# Substitutions at a nanobody interface with a BrnT family toxin

The nanobody covers a mixed surface on its target. A helix presents charged residues (D11, E14, K15) beside the nonpolar I12. Neighbouring strands offer a greasy patch that includes V50, F66, I68 and I78, with acidic E41 and basic R81 near it, and a loop adds the polar N44. The target is a BrnT family toxin from bacteria, the toxin half of a toxin-antitoxin pair.

Target: MWVDDLIWMPDIVEKLAAVHEVTQDEVEEVFRNRPRFRFIESGNIQGEDVYSAEGRTDVGRYLAVFFILKSTCQALIISARKMTGRERKRYGRK

Starting nanobody: QVQLVESGGSLVQPGGSLRLSCAASGRTSSIYAMGWFRQAPGKEREFVAAISWSDGSTNYADSAKGRFTLSRDNTKNTVYLQMNSLKPDDTAVYYCAAGLYPLIFASEDLVDYWGQGTQVTVSS

Backbone model:
Amino acid sequence: MWVDDLIWMPDIVEKLAAVHEVTQDEVEEVFRNRPRFRFIESGNIQGEDVYSAEGRTDVGRYLAVFFILKSTCQALIISARKMTGRERKRYGRK
Amino acid sequence: QVQLVESGGSLVQPGGSLRLSCAASGRTSSIYAMGWFRQAPGKEREFVAAISWSDGSTNYADSAKGRFTLSRDNTKNTVYLQMNSLKPDDTAVYYCAAGLYPLIFASEDLVDYWGQGTQVTVSS
Repeated sequence: MWVDDLIWMPDIVEKLAAVHEVTQDEVEEVFRNRPRFRFIESGNIQGEDVYSAEGRTDVGRYLAVFFILKSTCQALIISARKMTGRERKRYGRK
Repeated sequence: QVQLVESGGSLVQPGGSLRLSCAASGRTSSIYAMGWFRQAPGKEREFVAAISWSDGSTNYADSAKGRFTLSRDNTKNTVYLQMNSLKPDDTAVYYCAAGLYPLIFASEDLVDYWGQGTQVTVSS
């Protein structure tokens, strides 16, 4: 999978900060730090499925980031949170 | 913020029917989809059904198809889950769910707000 850039909706930036305590910068860091990608579910539009990026911020925070991969190779960010214990175990086995 | 309040959970005999309701309040204009998940004792929470707020399109889990019908009342920001032909395997806490992005979710990872849950028990 190839992600060229991230697309941000203002309402999603607000949600991440208020609900999940995750910043836009932390998500950008995850994508730069060689994340592990996983398929999550099919989207409403063919070719716009939902994926996760599991990775670490620069200071080592473990995040799961959820996004739609657009046909332009841009990731439309829809959610993010800390990894669960199960996800961290899976991520550590890379 | 969005608050979700479920109602309608009850004890019912196999083959019976129930109608669950979920009312959304707060900043409801940002809701794109609402739906239901359920969690049986000792199991992971699983998707049941979801409906789009914009066009009414629906997504159902295989276990719900043909027996459960999800509908909405946009004037009250409320969704209803009509459950027919109930089986003991349908026993669970049913959670209302809401999402704020342009997609009808099927994974709980895509849910932004949860209700407190309502108990459904199917037992003879």

All structures and binding effects here are computed by a model, not measured. Every substitution is in the binder, and each trial is compared with the running best.

In the starting model, most contacts come from CDR3. L100 and D112 meet target K15, Y101 packs against I78, L103 against V50, and L110 against E41, V50 and F66. D109 forms a salt bridge with R81, while the backbones of A106 and S107 hydrogen-bond to E41. Outside CDR3, R27 pairs with target E14 and E44 with R86.

## Trial 1: L100D, Y101H, L110P

These three CDR3 substitutions together rank lower than the start, which stays the running best. L100 had packed on target K15, Y101 on I78, and L110 on E41, V50 and F66. The model places none of the replacements reliably, so their new contacts are unknown. A likely factor is that the trio gives up nonpolar surface where the target is largely nonpolar.

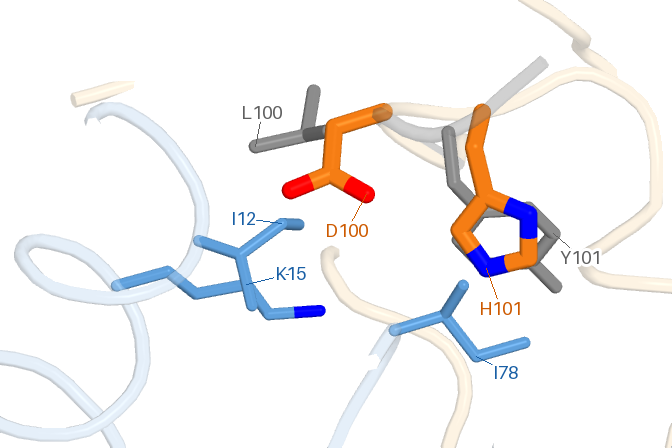
Trial 1, with Y101H and L100D laid onto the earlier pose near target I12, K15 and I78; the old side chain is gray, the new one orange and the target blue. Each close-up shows one of several predicted models, with close polar atoms joined by dashes; the text goes by what most predictions agree on, which may be fewer bonds.

## Trial 2: F105N, A106H, D109L

A predicted loss follows from this set, and the start is kept. F105 only grazed target E41, and A106 held it through a backbone hydrogen bond. D109 packed on F66 and paired with R81, despite sitting close to the like-charged E87. The new side chains have no dependable placement. Leucine cannot form a salt bridge with R81, which may be part of the cost.

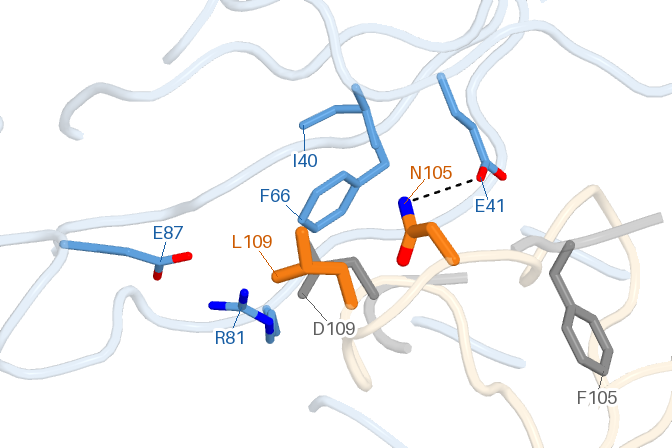
D109L and F105N, with target I40, E41, F66, R81 and E87.

## Trial 3: L110V, D112P

With L110V and D112P, the design ranks lower, and neither is carried forward. L110 covered target E41, V50 and F66; D112 packed on K15 and formed a salt bridge with it. The modelled positions of V110 and P112 are too uncertain to read. Proline has no charge to offer K15, and valine is smaller than leucine, so either change could contribute.

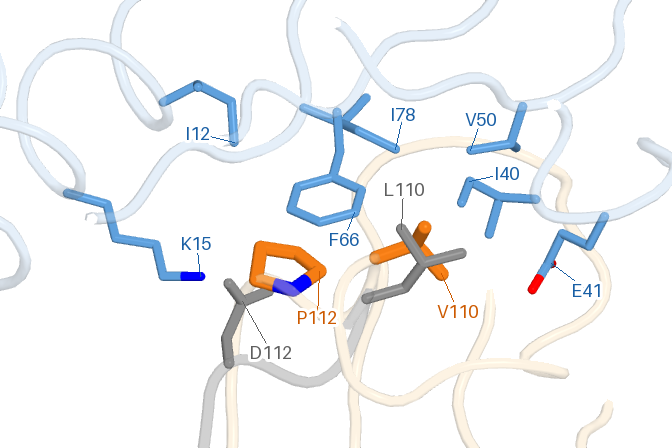
L110V and D112P, with target I12, K15, I40, E41, V50, F66 and I78.

## Trial 4: Y101M, L103F

This pair leaves the predicted ranking about level, so the starting design remains the running best. M101 keeps the packing on target I78 and adds I12. F103 gives up V50 for I78, and the binder's Y113 newly packs on V19. One nonpolar contact seems to be traded for another, which would fit the flat result.

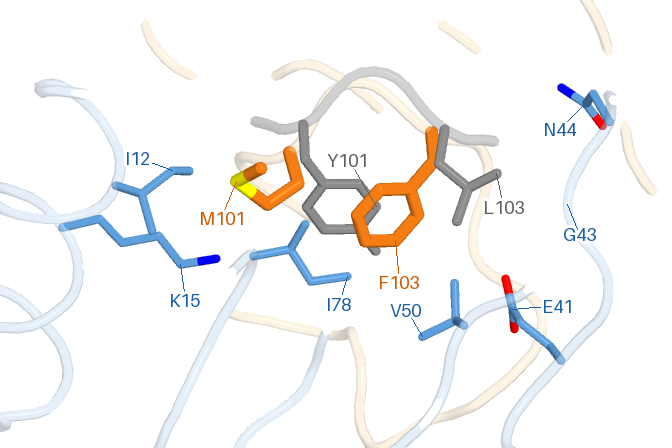
Y101M and L103F, with target I12, K15, E41, G43, N44, V50 and I78.

## Trial 5: Y32F, I104H, L110R

The combination ranks lower than the start and is set aside. Y32, in CDR1, had no steady contact with the target, and I104 just brushed E41 and N44. L110 had the most to lose, with its packing on E41, V50 and F66. No replacement is placed with confidence. Arginine's charge probably suits nonpolar V50 and F66 poorly, though the trial does not isolate it.

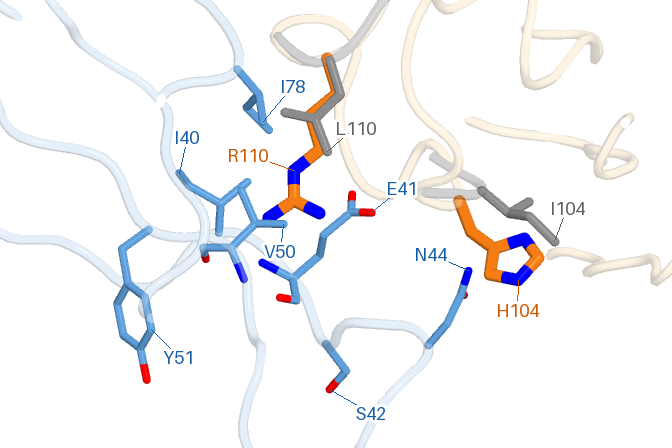
L110R and I104H laid onto the earlier pose, with target I40, E41, S42, N44, V50, Y51 and I78.

## Trial 6: Y32K, Y101F

Here Y32K and Y101F bring a large predicted gain, and both enter the running best. Y101 packed only on target I78; F101 reaches M9, I12, I68, L76 and I78. K32, like Y32, makes no steady contact. The whole pose shifts: R27 pairs with D11, S54 hydrogen-bonds to N44 and the I104 backbone to E41, while E44 loses R86 and the S107 backbone loses E41. D109 also moves away from E87. Without its hydroxyl, phenylalanine probably suits this nonpolar pocket better, but the share owed to K32 cannot be separated.

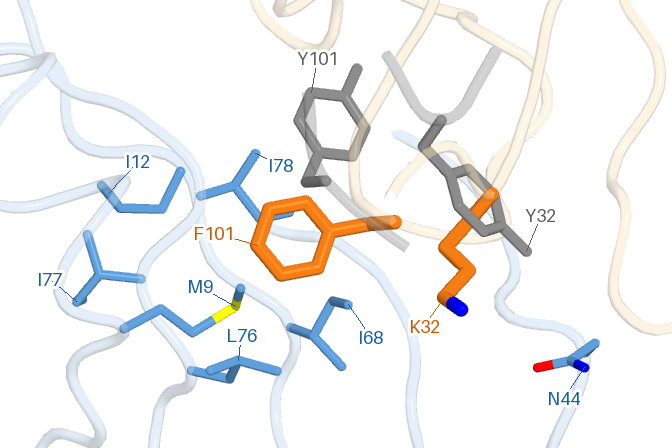
Y101F and Y32K, with target M9, I12, N44, I68, L76, I77 and I78.

## Trial 7: S52T, P102E, I104Y

Adding S52T, P102E and I104Y ranks higher again, and all three are carried forward. The contacts do not explain why. T52 touches the target no more than S52 did, E102 still only skims N44, and residue 104 keeps its backbone hydrogen bond to E41. L103 even loses its packing on V50.

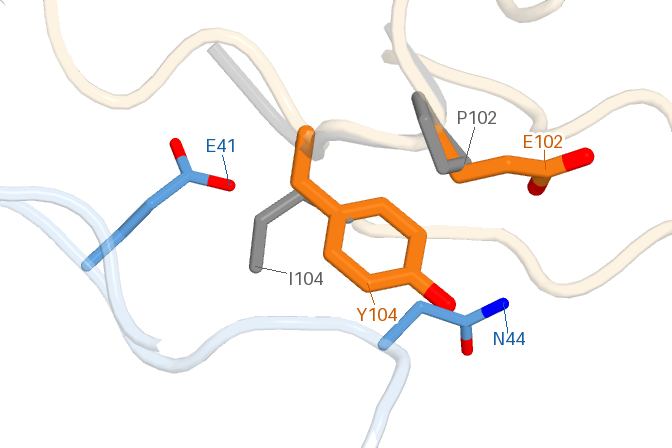
I104Y and P102E, with target E41 and N44.

## Trial 8: F101Y, E102K, Y113T

Reverting F101 to tyrosine, alongside E102K and Y113T, gives a large predicted loss, so the trial 7 design stands. Y101 retains only target I68 and I78 from the wider set F101 packed on. K102 and T113 lose their predecessors' faint contacts with N44 and D11. As the pose moves, Y104 swaps its backbone hydrogen bond to E41 for packing, the D109 backbone gains one to S79, and L110 comes off E41. The restored hydroxyl may fit the nonpolar patch less well.

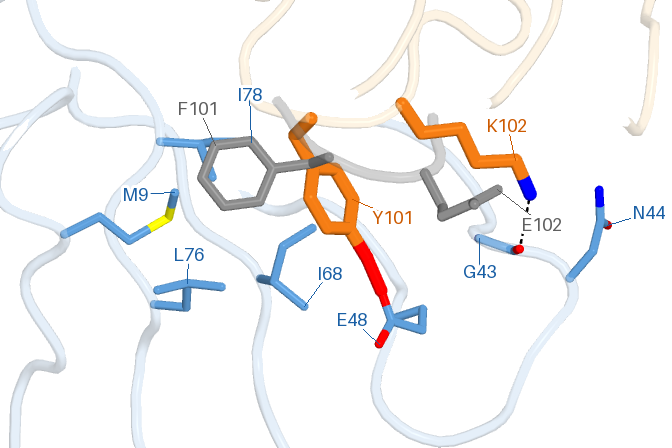
F101Y and E102K, with target M9, G43, N44, E48, I68, L76 and I78.

## Trial 9: A106R, D112S

The A106R and D112S pair earns a predicted gain and joins the running best. R106 keeps the backbone hydrogen bond to target E41 but not A106's packing there. S112 gives up the salt bridge with K15 and merely grazes I12 and K15. Elsewhere, L103 packs on V50 and I68. A positive side chain near acidic E41 may help, although no salt bridge is modelled.

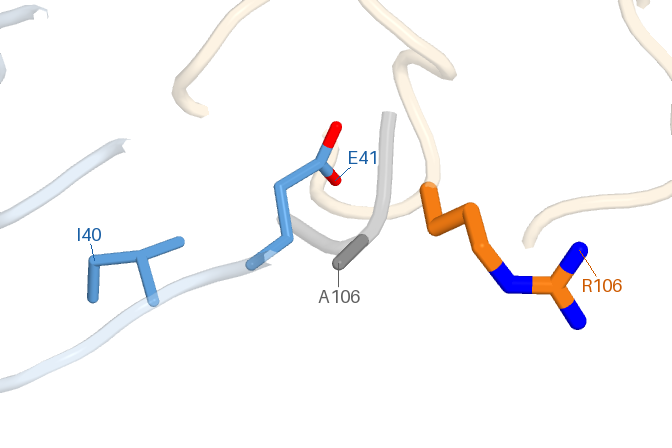
A106R, with target I40 and E41.

## Trial 10: S30W, F105L, S112D

Substituting S30W, F105L and S112D ranks far lower, and the trial 9 design is retained. D112 recovers the salt bridge with target K15, and W30 now packs on D11. Against that, F105 loses its backbone hydrogen bond to E41 on becoming leucine, and L110 loses I78. Bulky, nonpolar tryptophan is perhaps a poor partner for charged D11.

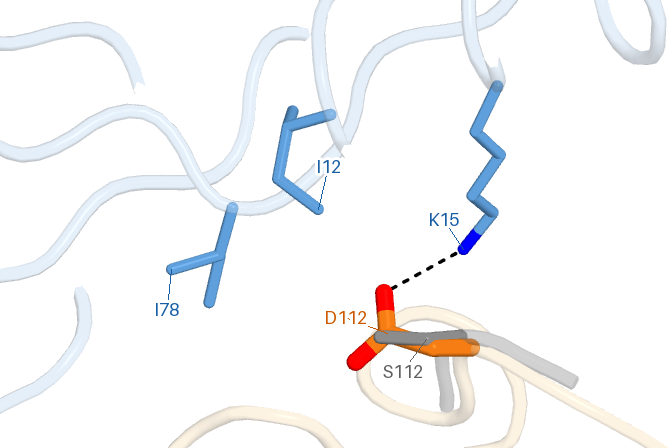
S112D, with target I12, K15 and I78.

## Trial 11: R27T, Y104L, Y113R

A predicted loss results from R27T, Y104L and Y113R, and none is kept. R27 had formed salt bridges with target D11 and E14, and T27 makes no steady contact. L104 holds the backbone hydrogen bond to E41 but drops Y104's hydrogen bond to N44 and packing there. R113 loses a faint touch on D11, while E102 gains packing on N44. Losing the positive charge at position 27 is a plausible cost beside two acidic residues.

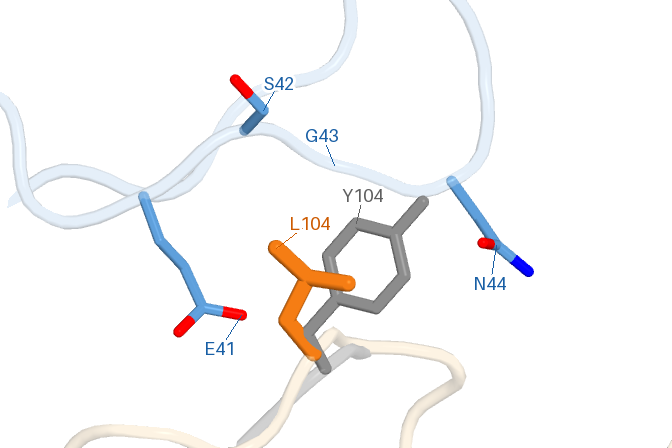
Y104L, with target E41, S42, G43 and N44.

## Trial 12: F101Y, Y104I

F101Y with Y104I ranks lower, leaving the running best unchanged. This time Y101 keeps every packing contact of F101 and adds a hydrogen bond to the backbone of target I77. I104, however, only skims E41 and N44, where Y104 had hydrogen-bonded to both. Nonpolar isoleucine offers polar N44 little, which may outweigh the gain at I77.

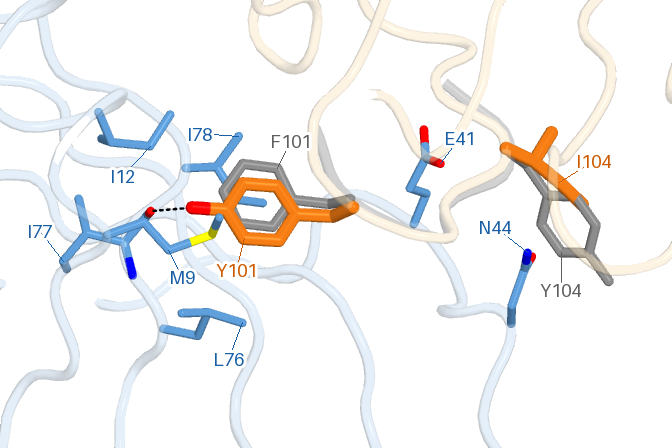
F101Y and Y104I, with target M9, I12, E41, N44, L76, I77 and I78.

## Trial 13: L103R, S112D

The L103R and S112D pair ranks lower and is not adopted. R103 exchanges packing on target V50 and I68 for a hydrogen bond to the backbone of E48. D112 regains the K15 salt bridge, and F105 packs on E41, V50 and I78. Meanwhile F101 loses I68, and Y104 loses its hydrogen bonds to E41 and N44. A charged side chain is probably a poor substitute for leucine against V50 and I68.

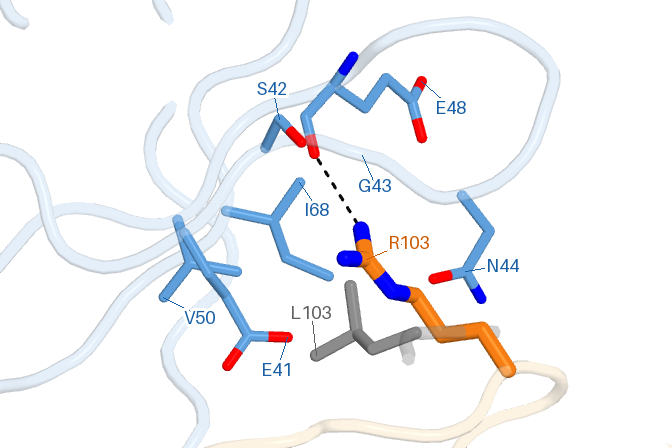
L103R, with target E41, S42, G43, N44, E48, V50 and I68.

## Trial 14: R27H, E102Y, L110E

There is a large predicted loss with R27H, E102Y and L110E, so all three are dropped. R27 paired with target D11 and E14, E102 barely met N44, and L110 packed on I40, E41, V50, F66 and I78. None of the new side chains can be placed reliably. Glutamate's negative charge looks ill suited to that greasy patch, with acidic E41 alongside.

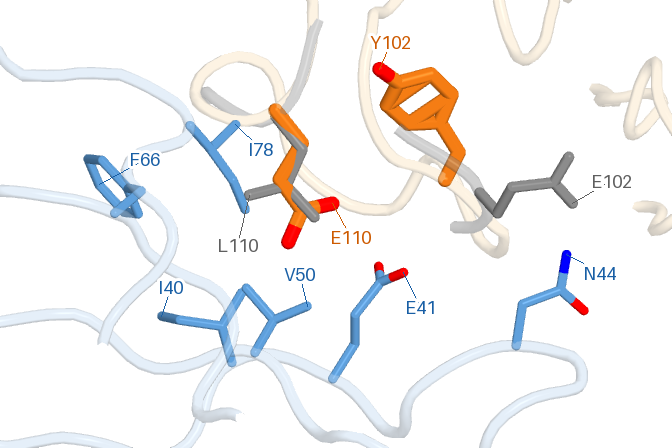
L110E and E102Y laid onto the earlier pose, with target I40, E41, N44, V50, F66 and I78.

## Trial 15: Y104E, D109Y

Y104E and D109Y together rank far lower, and the trial 9 design holds. Y109 packs on target I40, V50, F66 and I78 and hydrogen-bonds to E41, but the salt bridge between D109 and R81 is gone. E104 hardly meets E41 or N44. The backbones of F105 and R106 also release E41. Extra packing apparently does not repay the lost charge pairing, though E104 may share the blame.

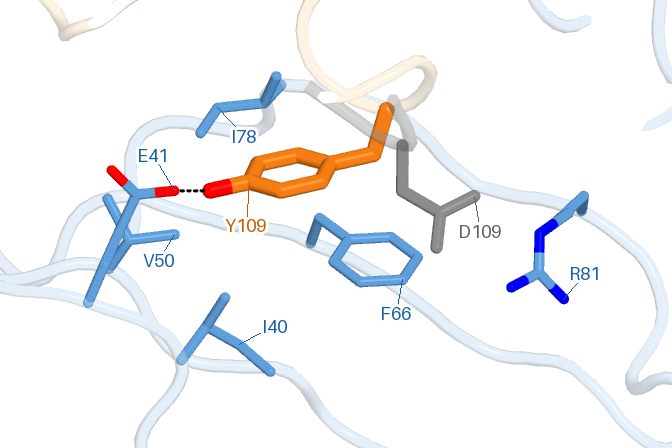
D109Y, with target I40, E41, V50, F66, I78 and R81.

## Trial 16: F101Y, Y104M, L110I

For F101Y, Y104M and L110I, the prediction is a large loss, and the running best does not change. Y101 gives up target M9 and I12. M104 keeps the backbone hydrogen bond to E41 and packs on S42, but leaves N44. I110 retains only I78 of L110's five partners. New backbone hydrogen bonds from S107 to E41 and S112 to K15 do not offset this. Isoleucine is as nonpolar as leucine, so side-chain shape may matter at 110.

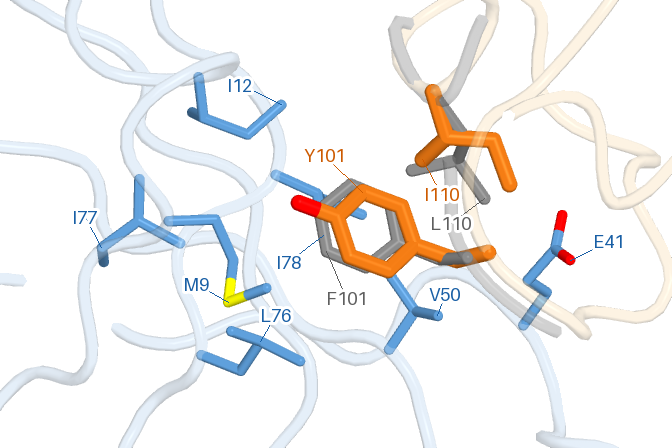
F101Y and L110I, with target M9, I12, E41, V50, L76, I77 and I78.

## Trial 17: E102D, Y104I, R106H

E102D, Y104I and R106H rank higher as a set, and all three are carried forward. D102 hydrogen-bonds to target N44 and packs on it, where E102 scarcely touched it; S54 gains a hydrogen bond there too. H106 hydrogen-bonds to E41 and packs on it. I104 now just grazes E41, L103 loses V50, and F105 loses its backbone hydrogen bond to E41. Polar D102 may take over the N44 contact that Y104 gives up.

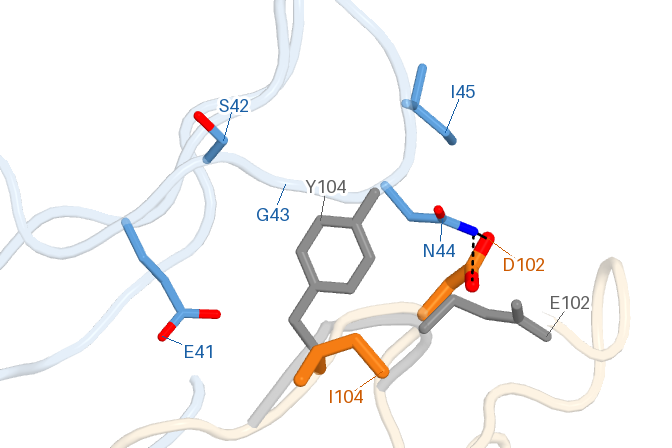
Y104I and E102D, with target E41, S42, G43, N44 and I45.

## The overall best

The trial 17 design is the best overall, with a large predicted gain over the start. It carries Y32K, S52T, Y101F, P102D, A106H and D112S; position 104 is isoleucine again. Whether it binds in reality is unknown.

Final nanobody: QVQLVESGGSLVQPGGSLRLSCAASGRTSSIKAMGWFRQAPGKEREFVAAITWSDGSTNYADSAKGRFTLSRDNTKNTVYLQMNSLKPDDTAVYYCAAGLFDLIFHSEDLVSYWGQGTQVTVSS

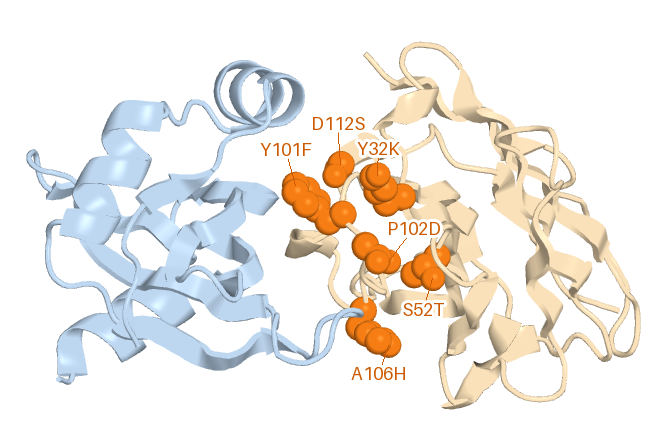
The whole final complex, with the target pale blue, the binder pale orange and the side chains that differ from the start as orange spheres.

## What this target wants from a binder

The predictions favor a nonpolar, aromatic side chain at position 101, set against target M9, I12, I68, L76 and I78. Phenylalanine arrives with a large gain, and every set that returns it to tyrosine ranks lower, though never as a lone change. Leucine is favored at 110, over E41, V50, F66 and I78: proline, valine, arginine, glutamate and isoleucine all appear in losing sets. At 103, leucine also looks preferable to a charged residue.

Charge matters at the edges. The predictions favor keeping D109 for R81 and R27 for the acidic helix residues D11 and E14. For N44, a short polar side chain such as D102 looks useful. Near E41, both arginine and histidine at 106 appear in gaining sets, although histidine also appears in a losing one.

Not every modelled contact is worth chasing. The D112 salt bridge with K15 is lost in a gaining trial and restored in two losing ones. Position 104 is ambiguous, since isoleucine appears in both a losing and a gaining set. Because every trial combines substitutions, these remain leanings to test one change at a time.